Researcher: The target is a lipocalin-like domain-containing protein from Nitratireductor sp.: MRPFAAIAIAVLGLGMSVSPASAAGDDPFETIRGKWRGSGTMSFTDGTKQRIACSSQYTGSASQLGLVIACKSSISEITLSARLSANGGNLLGTWEEKTYKAIGSVSGKATENKIRFYIGGYVLGTMTVNYNKSRQQVVISTKGIPLKDLTIAMKRQ

The starting design is a 90-residue minibinder: DEEIEKQVDKVLEQLKDKLSEEDLKKMRIYLEGQVAQANDPNKYYPGEEIFKNLKTYEERKKFFSSVVEIRLKHNIGFIYIEDGKLVLVL

Modelled complex:
Amino acid sequence: MRPFAAIAIAVLGLGMSVSPASAAGDDPFETIRGKWRGSGTMSFTDGTKQRIACSSQYTGSASQLGLVIACKSSISEITLSARLSANGGNLLGTWEEKTYKAIGSVSGKATENKIRFYIGGYVLGTMTVNYNKSRQQVVISTKGIPLKDLTIAMKRQ
Amino acid sequence: DEEIEKQVDKVLEQLKDKLSEEDLKKMRIYLEGQVAQANDPNKYYPGEEIFKNLKTYEERKKFFSSVVEIRLKHNIGFIYIEDGKLVLVL
């Protein structure tokens, strides 16, 4: 008679104790991390508009989000950066912009494929990021500087 | 002005038991700047006029970082402008 049953029980018992991986949402920024490139439109308070070329990079971990968005045309340049702490889907940190030498605080809410930012400090505004694995759209609205709106469409680089 | 001060006072009353007097002063400067921007965006360049006592980039960075630290320490989640008025979500 084979001792097969005793060995099989011991192996199954050890293998059955491993829990499955955590559910989705453990790292809400996994899909957006990396480099992106695209183009957009700046709209100004005087009614003028400019086409711009943009790049962005998202870095960090499940508990921290770093971002840089850089855009330029023949006559305009915007370099926005931010560093935020994350707790679940809630974000809070600082932002800065190089051209206007603007700086302030920023809060945000991350959901599955969207991050909404509330911009305060030197400039008042909002930034909404909608994205998936291959595409990203950024919409920025501001008050108190000549820039009024910025809409950007990007693909993963 | 008096209307801006009234809106900010209303929000700070909700925070007064959480924040030190020094931190309340910082939050007042920050919130008054935000309401002024929201109410008349064409009158102010936000940083140059509203925060003119923060003369260098490093002073501005230090100030806004301290506002973030206060909000993190006390779980002050969202402060935003809706219809020209401050809204605090704890």
């Amino acid at each position: 008679m084979r001792p097969f049953a005793a060995i099989a029980i011991a192996v199954l018992g050890l293998g059955m104790s491993v829990s499955p991986a955590s559910a989705a949402g453990d790292d809400p920024f996994e899909t957006i991390r990396g480099k992106w490139r695209g183009s957009g439109t700046m709209s100004f308070t005087d009614g003028t508009k400019q086409r711009i070329a943009c790049s962005s990079q998202y870095t960090g971990s499940a508990s921290q989000l770093g971002l840089v968005i850089a855009c330029k045309s023949s006559i305009s340049e915007i370099t926005l950066s931010a560093r935020l702490s994350a707790n679940g889907g809630n974000l809070l940190g600082t932002w800065e912009e190089k051209t206007y030498k603007a700086i302030g605080s920023v809060s945000g809410k991350a959901t599955e494929n969207k991050i909404r930012f509330y911009i305060g400090g030197y400039v008042l505004g909002t930034m909404t990021v909608n994205y998936n694995k291959s595409r990203q759209q950024v919409v920025i609205s501001t008050k108190g500087i000549p820039l009024k709106d910025l809409t950007i469409a990007m693909k993963r680089q | 002005d008096e209307e801006i001060e009234k809106q900010v006072d209303k929000v700070l009353e909700q925070l007064k038991d959480k924040l030190s007097e020094e931190d309340l002063k910082k939050m007042r400067i920050y919130l008054e700047g935000q309401v002024a921007q929201a109410n008349d965006p064409n009158k102010y360049y936000p940083g140059e006029e509203i925060f003119k006592n923060l003369k260098t980039y490093e002073e501005r960075k230090k100030f806004f970082s301290s506002v973030v630290e206060i909000r993190l320490k006390h779980n002050i989640g969202f402060i935003y402008i809706e219809d020209g008025k401050l809204v605090l979500v704890l």

Where does it sit?

Modeller: Across a sheet of target strands bearing L92, I103, S105, Y118 and L124, and against the target loops around Y122 and G144. The binder approaches with its second and third helices, nearby loops and first strand. All structures and outcomes here are computed, not measured.

Researcher: Is binding preserved, improved or reduced following G77I?

Modeller: Greatly improved, in the prediction. This binder loop glycine only grazes target S107, whereas isoleucine rests against target L92, probably shielding that leucine from water. The candidate becomes the reference, the design on which further mutations are made.

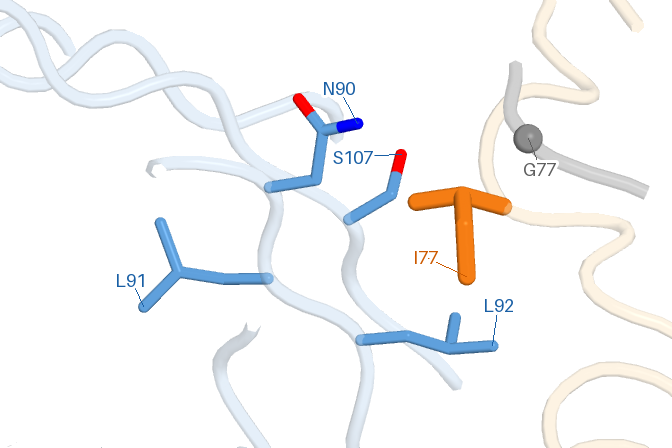
G77I near target N90, L92 and S107, with the old side chain gray, the new one orange and target residues blue. In every panel, a dashed line is a polar contact in that particular model; the discussion ignores those that don't recur across predictions.

Researcher: Would Y30F with Y44E make the binder better?

Modeller: Probably not; it looks worse, so the reference stays. In helix 2, phenylalanine still meets target S105 but lacks the hydroxyl that hydrogen-bonds to it. The loop glutamate replaces a faint contact with target G144 by a hydrogen bond to target T45. Losing the hydroxyl may be the cost, though neither mutation is isolated.

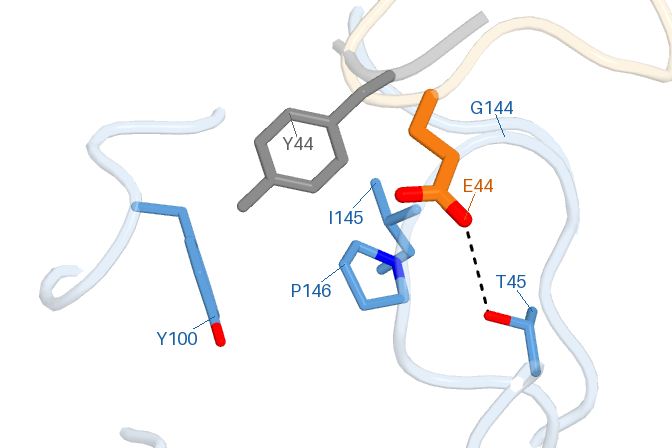
Y44E with target T45, G144 and P146.

Researcher: Does E48L do anything to binding at all?

Modeller: Not really; it is predicted to be neutral and is not kept. Either side chain at this loop position only brushes target Y122, so the leucine probably buries little. Binder Y45 gains contacts with target G144 and P146, without evident benefit.

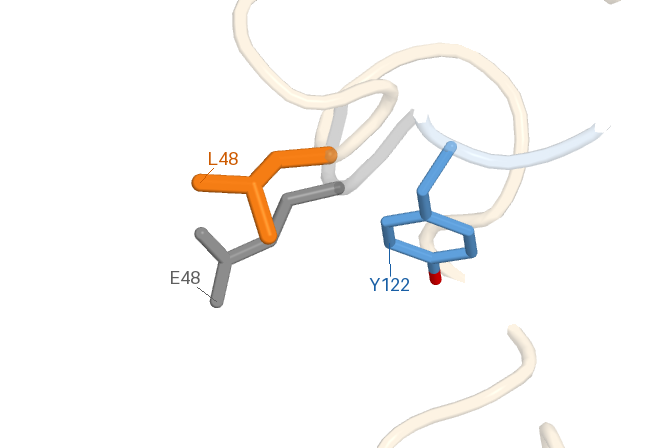
E48L beside target Y122.

Researcher: Rate Q34F: helps, hurts or neutral?

Modeller: It hurts in the model and is dropped. The helix 2 glutamine lies against target G120 and hydrogen-bonds to the backbone of G121. Phenylalanine reaches target L124 instead but cannot make that bond, and binder Y80 and I81 lose their contacts. A polar side chain seems better suited to this exposed backbone.

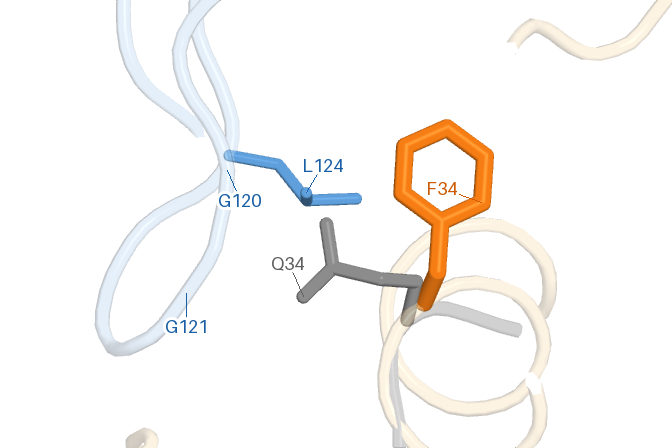
Q34F with target G120, G121 and L124.

Researcher: How does binding fare with K43V, F64L and L72I together?

Modeller: Predicted binding falls sharply, so the reference stands. Loop position 43 has no lasting contact either way. In helix 3, L64 keeps target I103 and G104 but loses G121, while I72 keeps target L92 but loses S85. Binder Q37 also loses its bond to the target Y122 backbone. Poorer coverage of the sheet is a plausible cause, with no single mutation identified.

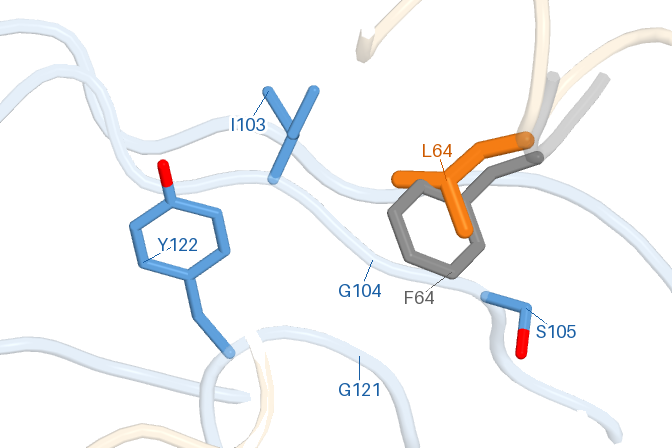
F64L with target I103, G104 and G121.

Researcher: Would combining Y30F, F64Y and Y80T give a better binder?

Modeller: Probably not; it looks far worse and is set aside. Position 30 again loses its hydrogen bond to target S105, and threonine in strand 1 gives up the tyrosine's contact with target Y118. Y64 keeps the phenylalanine's partners, although binder R60 parts from target Y122. The losses at 30 and 80 are the more obvious suspects.

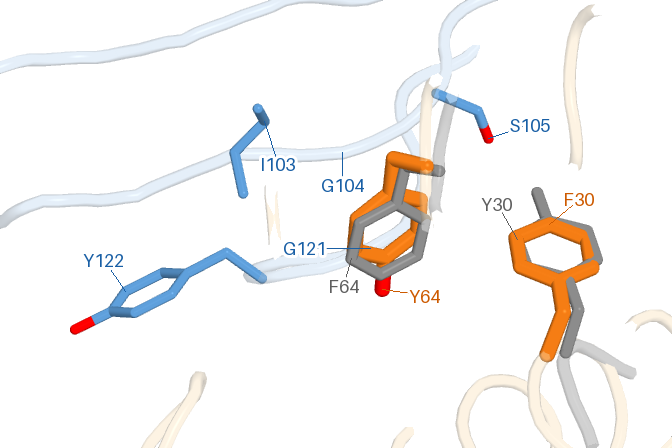
F64Y and Y30F with target I103, S105, G121 and Y122.

Researcher: Do F51Q and R71N do anything to binding?

Modeller: Yes, they greatly weaken predicted binding and are not kept. In the reference, loop residue F51 skims target G121, and R71 in helix 3 leans on target L92. The candidate cannot be placed reliably, so its contacts offer no explanation.

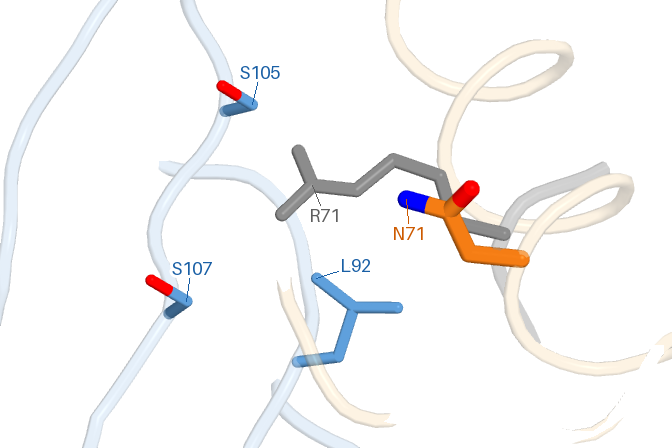
R71N with target L92, S105 and S107.

Researcher: How would you rate I81T?

Modeller: It hurts badly in the prediction, so isoleucine stays. That strand 1 side chain meets target L124, while the smaller, polar threonine finds no stable partner. Binder I77 also loses target L92, and F78 loses target N90 and S107. I infer that I81 helps seat this whole stretch.

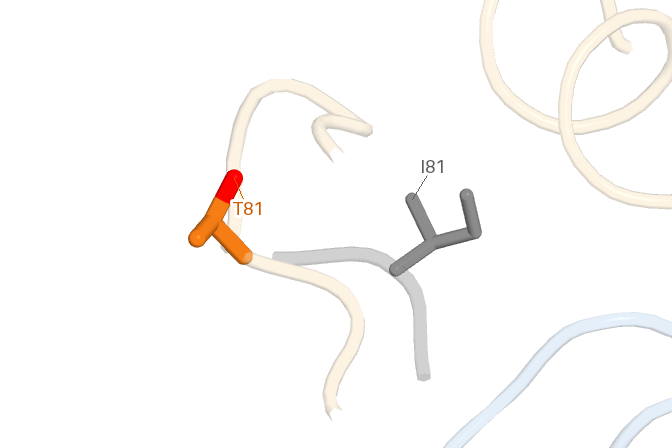
I81T with the old binder laid onto the new pose and no target residue near enough to draw.

Researcher: Is binding preserved, improved or reduced with Y45R, R60A and F64Y?

Modeller: Preserved, by prediction, leaving the reference unchanged. In the loop, arginine trades contacts with target Y100, Y122 and I145 for a light touch on G144. In helix 3, alanine still meets target Y122 but cannot hydrogen-bond to it, while Y64 adds Y122 to its partners. Either these mutations are tolerated or their effects cancel.

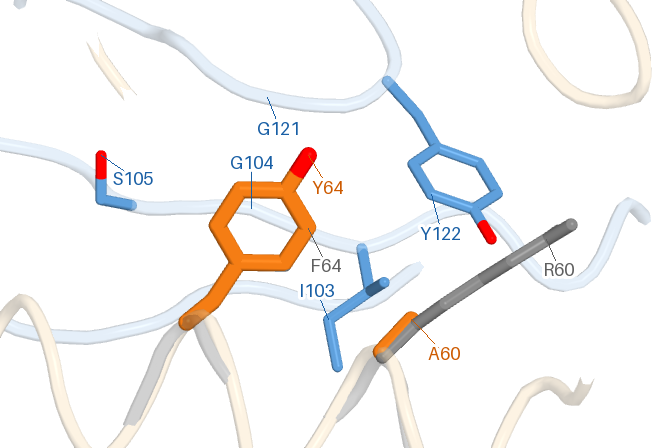
F64Y and R60A with target I103, G121 and Y122.

Researcher: Would Y30T, K43Y and E48L improve the binder?

Modeller: Probably not; the candidate looks worse and is dropped. Threonine has a hydroxyl but seems too short to reach target S105. Y43 only just reaches target G144, and L48 remains marginal at target Y122. Binder Q34 also loses target G120 and G121. Since E48L alone looks neutral, the disturbance along helix 2 is a likelier cause.

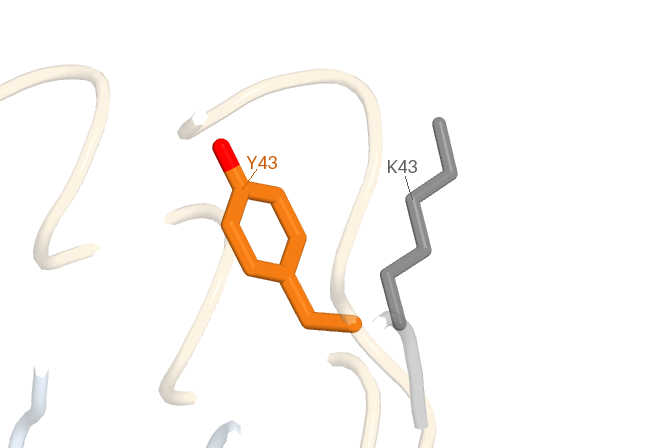
K43Y, with no target residue near enough to draw.

Researcher: Does Y57L with K61F affect binding at all?

Modeller: Yes, it weakens it in the model, and the reference holds. Both original helix 3 residues engage target E96, tyrosine through a hydrogen bond and lysine through a salt bridge, and both lie against target I103. Their nonpolar replacements make only glancing contacts, probably leaving that carboxylate without a binder partner.

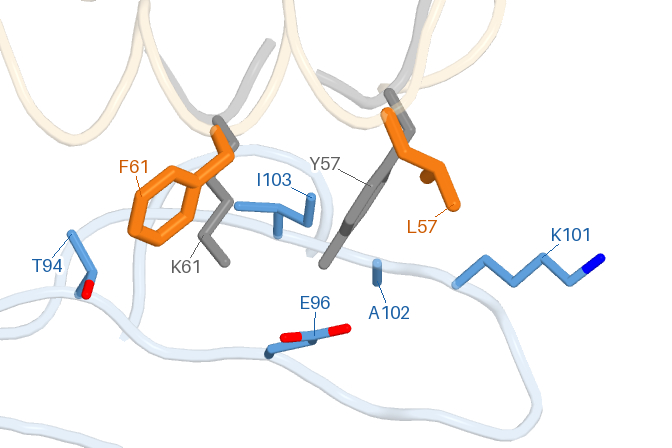
Y57L and K61F with target T94, E96, K101 and I103.

Researcher: Rate Q37M with D40S: helps, hurts or neutral?

Modeller: It helps predicted binding, and this candidate becomes the reference. Position 37 in helix 2 gives up a hydrogen bond to the target Y122 backbone, but methionine settles against both Y122 and L124. The loop serine edges up to target K143, where aspartate had no lasting contact, and binder A38 gains a backbone hydrogen bond to K143. A snugger fit may explain it, though the credit cannot be divided.

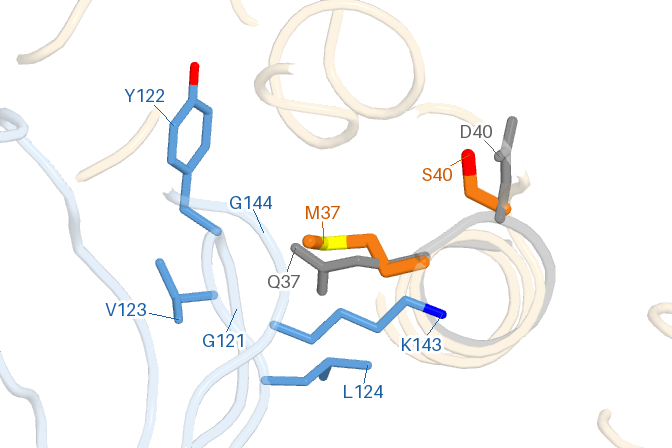
Q37M and D40S with target Y122, L124 and K143.

Researcher: Is binding preserved, improved or reduced following I76Y?

Modeller: Reduced, as computed, so it is not kept. The loop isoleucine hardly meets target L92, whereas tyrosine spreads over target S85, A86, N87 and L92 and hydrogen-bonds to the A86 backbone. But binder I77 loses L92, and F78 loses target N90. The ring apparently gains its contacts at its neighbours' expense.

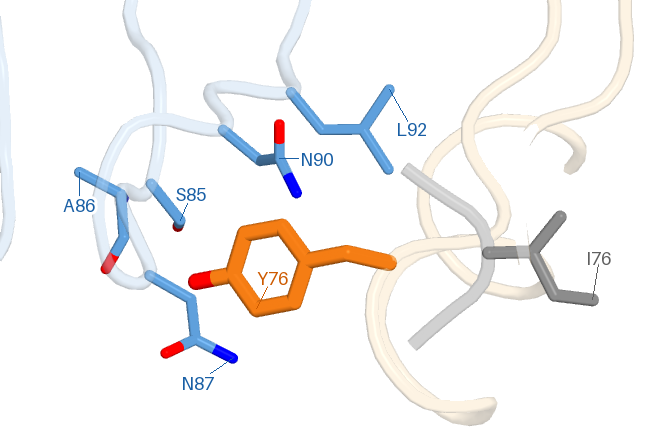
I76Y with target S85, A86, N87 and L92, the old binder laid onto the new pose.

Researcher: Would Y44E, P46N and I50A make the binder better?

Modeller: Probably, yes, and the candidate becomes the reference. All three lie in the loop after helix 2. Where Y44 had no stable partner, glutamate hydrogen-bonds to target T45 and meets P146. Asparagine keeps proline's contact with target G144, adds a hydrogen bond to its backbone and reaches Y122. Position 50 stays clear of the target. Binder S40 and K43 gain backbone bonds to target K143 and G144, suggesting better pairing between the loops. Y44E also appears in the poorer Y30F candidate, so its own contribution is uncertain.

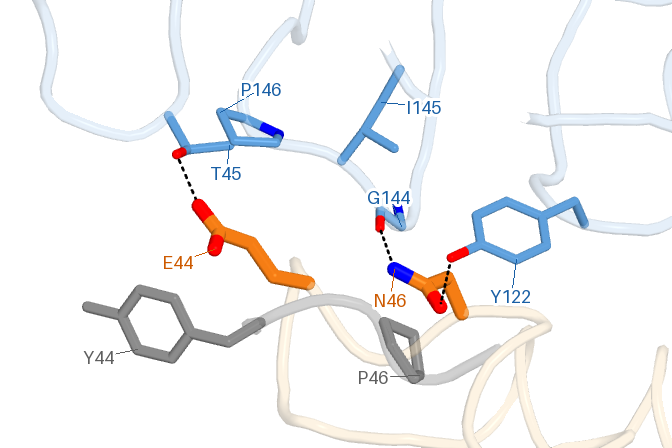
P46N and Y44E with target T45, Y122, G144 and P146.

Researcher: Do N39W, Y45S and I76L do anything to binding?

Modeller: Not really; the prediction is about level, and the reference stays. Tryptophan in helix 2 loses asparagine's slight contact with target K143, and L76 is as marginal at target L92 as isoleucine. S45 pairs its backbone with target G144, which tyrosine only skimmed. Other backbone bonds come and go, so the loop seems to rearrange without net gain.

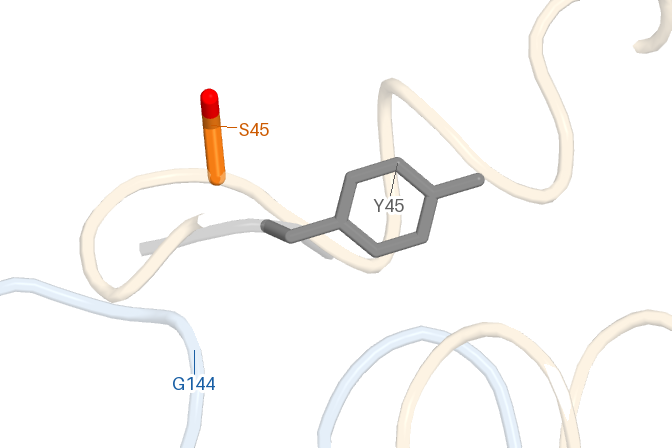
Y45S beside target G144.

Researcher: Does M37L with L72F help, hurt or make no difference?

Modeller: It hurts in the model and is dropped. Methionine spans target Y122, V123 and L124, with a backbone bond to K143; leucine retains only L124. Binder N46 and E48 lose hydrogen bonds too. F72 meets target S85 and L92 just as leucine does, so the shorter, branched residue at 37 is the likelier, though unproven, cause.

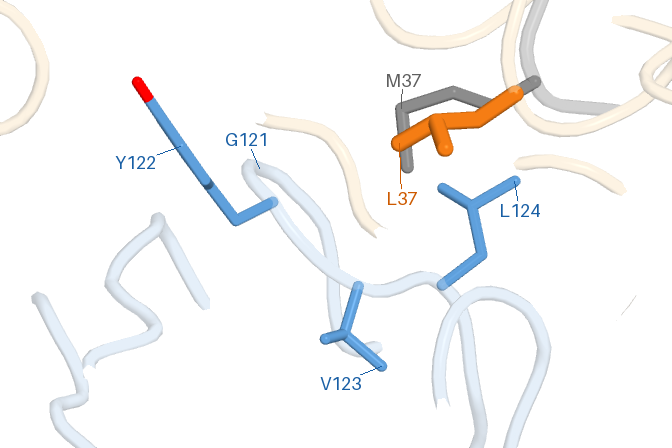
M37L with target Y122, V123 and L124.

Researcher: What happens to binding with Q34N, F51T and F64W?

Modeller: It is predicted to be greatly reduced, and the reference stands. The original residues converge on target G121: Q34 bonds to its backbone, F64 lies against it and F51 grazes it. Shortening two and enlarging the other could spoil that fit, but the modelled placement is too uncertain to tell.

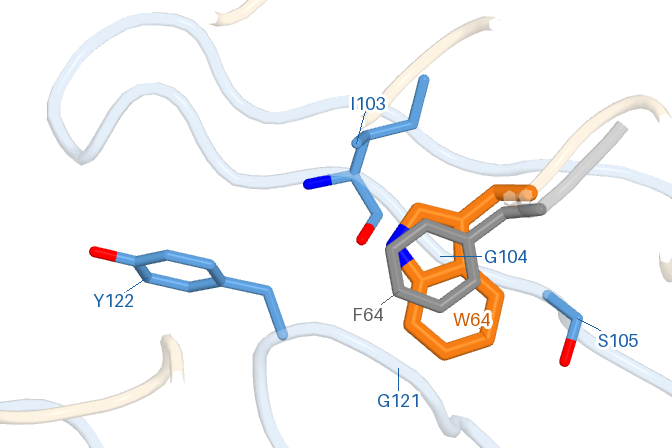
F64W with target I103, G104 and G121.

Researcher: Which design is best overall?

Modeller: The one carrying Q37M, D40S, Y44E, P46N, I50A and G77I. Its predicted binding is far better than the start's, and its interface is modelled with confidence: DEEIEKQVDKVLEQLKDKLSEEDLKKMRIYLEGQVAMANSPNKEYNGEEAFKNLKTYEERKKFFSSVVEIRLKHNIIFIYIEDGKLVLVL

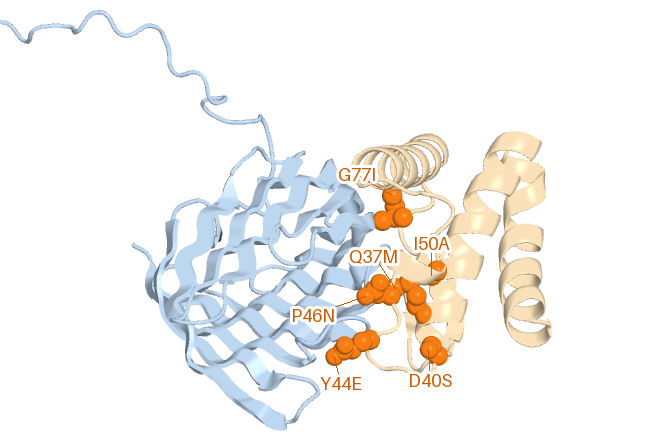
The final complex, with the target pale blue, the binder pale orange and side chains that differ from the start as orange spheres.

Researcher: What does this target want from a binder?

Modeller: The predictions favor hydrophobic cover for its leucines, with binder I77 on target L92 and binder I81 on target L124; these have the clearest single-mutation support. They also favor a long, flexible M37 along target Y122 to L124, an aromatic ring at binder 64 over target I103 and G104, and binder F78 and Y80 against target Y118.

Around these, they favor polar side chains of the right reach: binder Y30 for target S105, Q34 for the target G121 backbone, and Y57 and K61 for target E96. A binder loop carrying S40, E44 and N46 suits target K143 to P146 and T45. Much of this support comes from combined mutations, while binder positions 45 and 48 look permissive.

The predictions argue against replacing those polar partners with nonpolar residues, putting threonine at binder 81, changing F51 and R71 together to polar amides, or adding a ring at 76 that draws its neighbours off the target.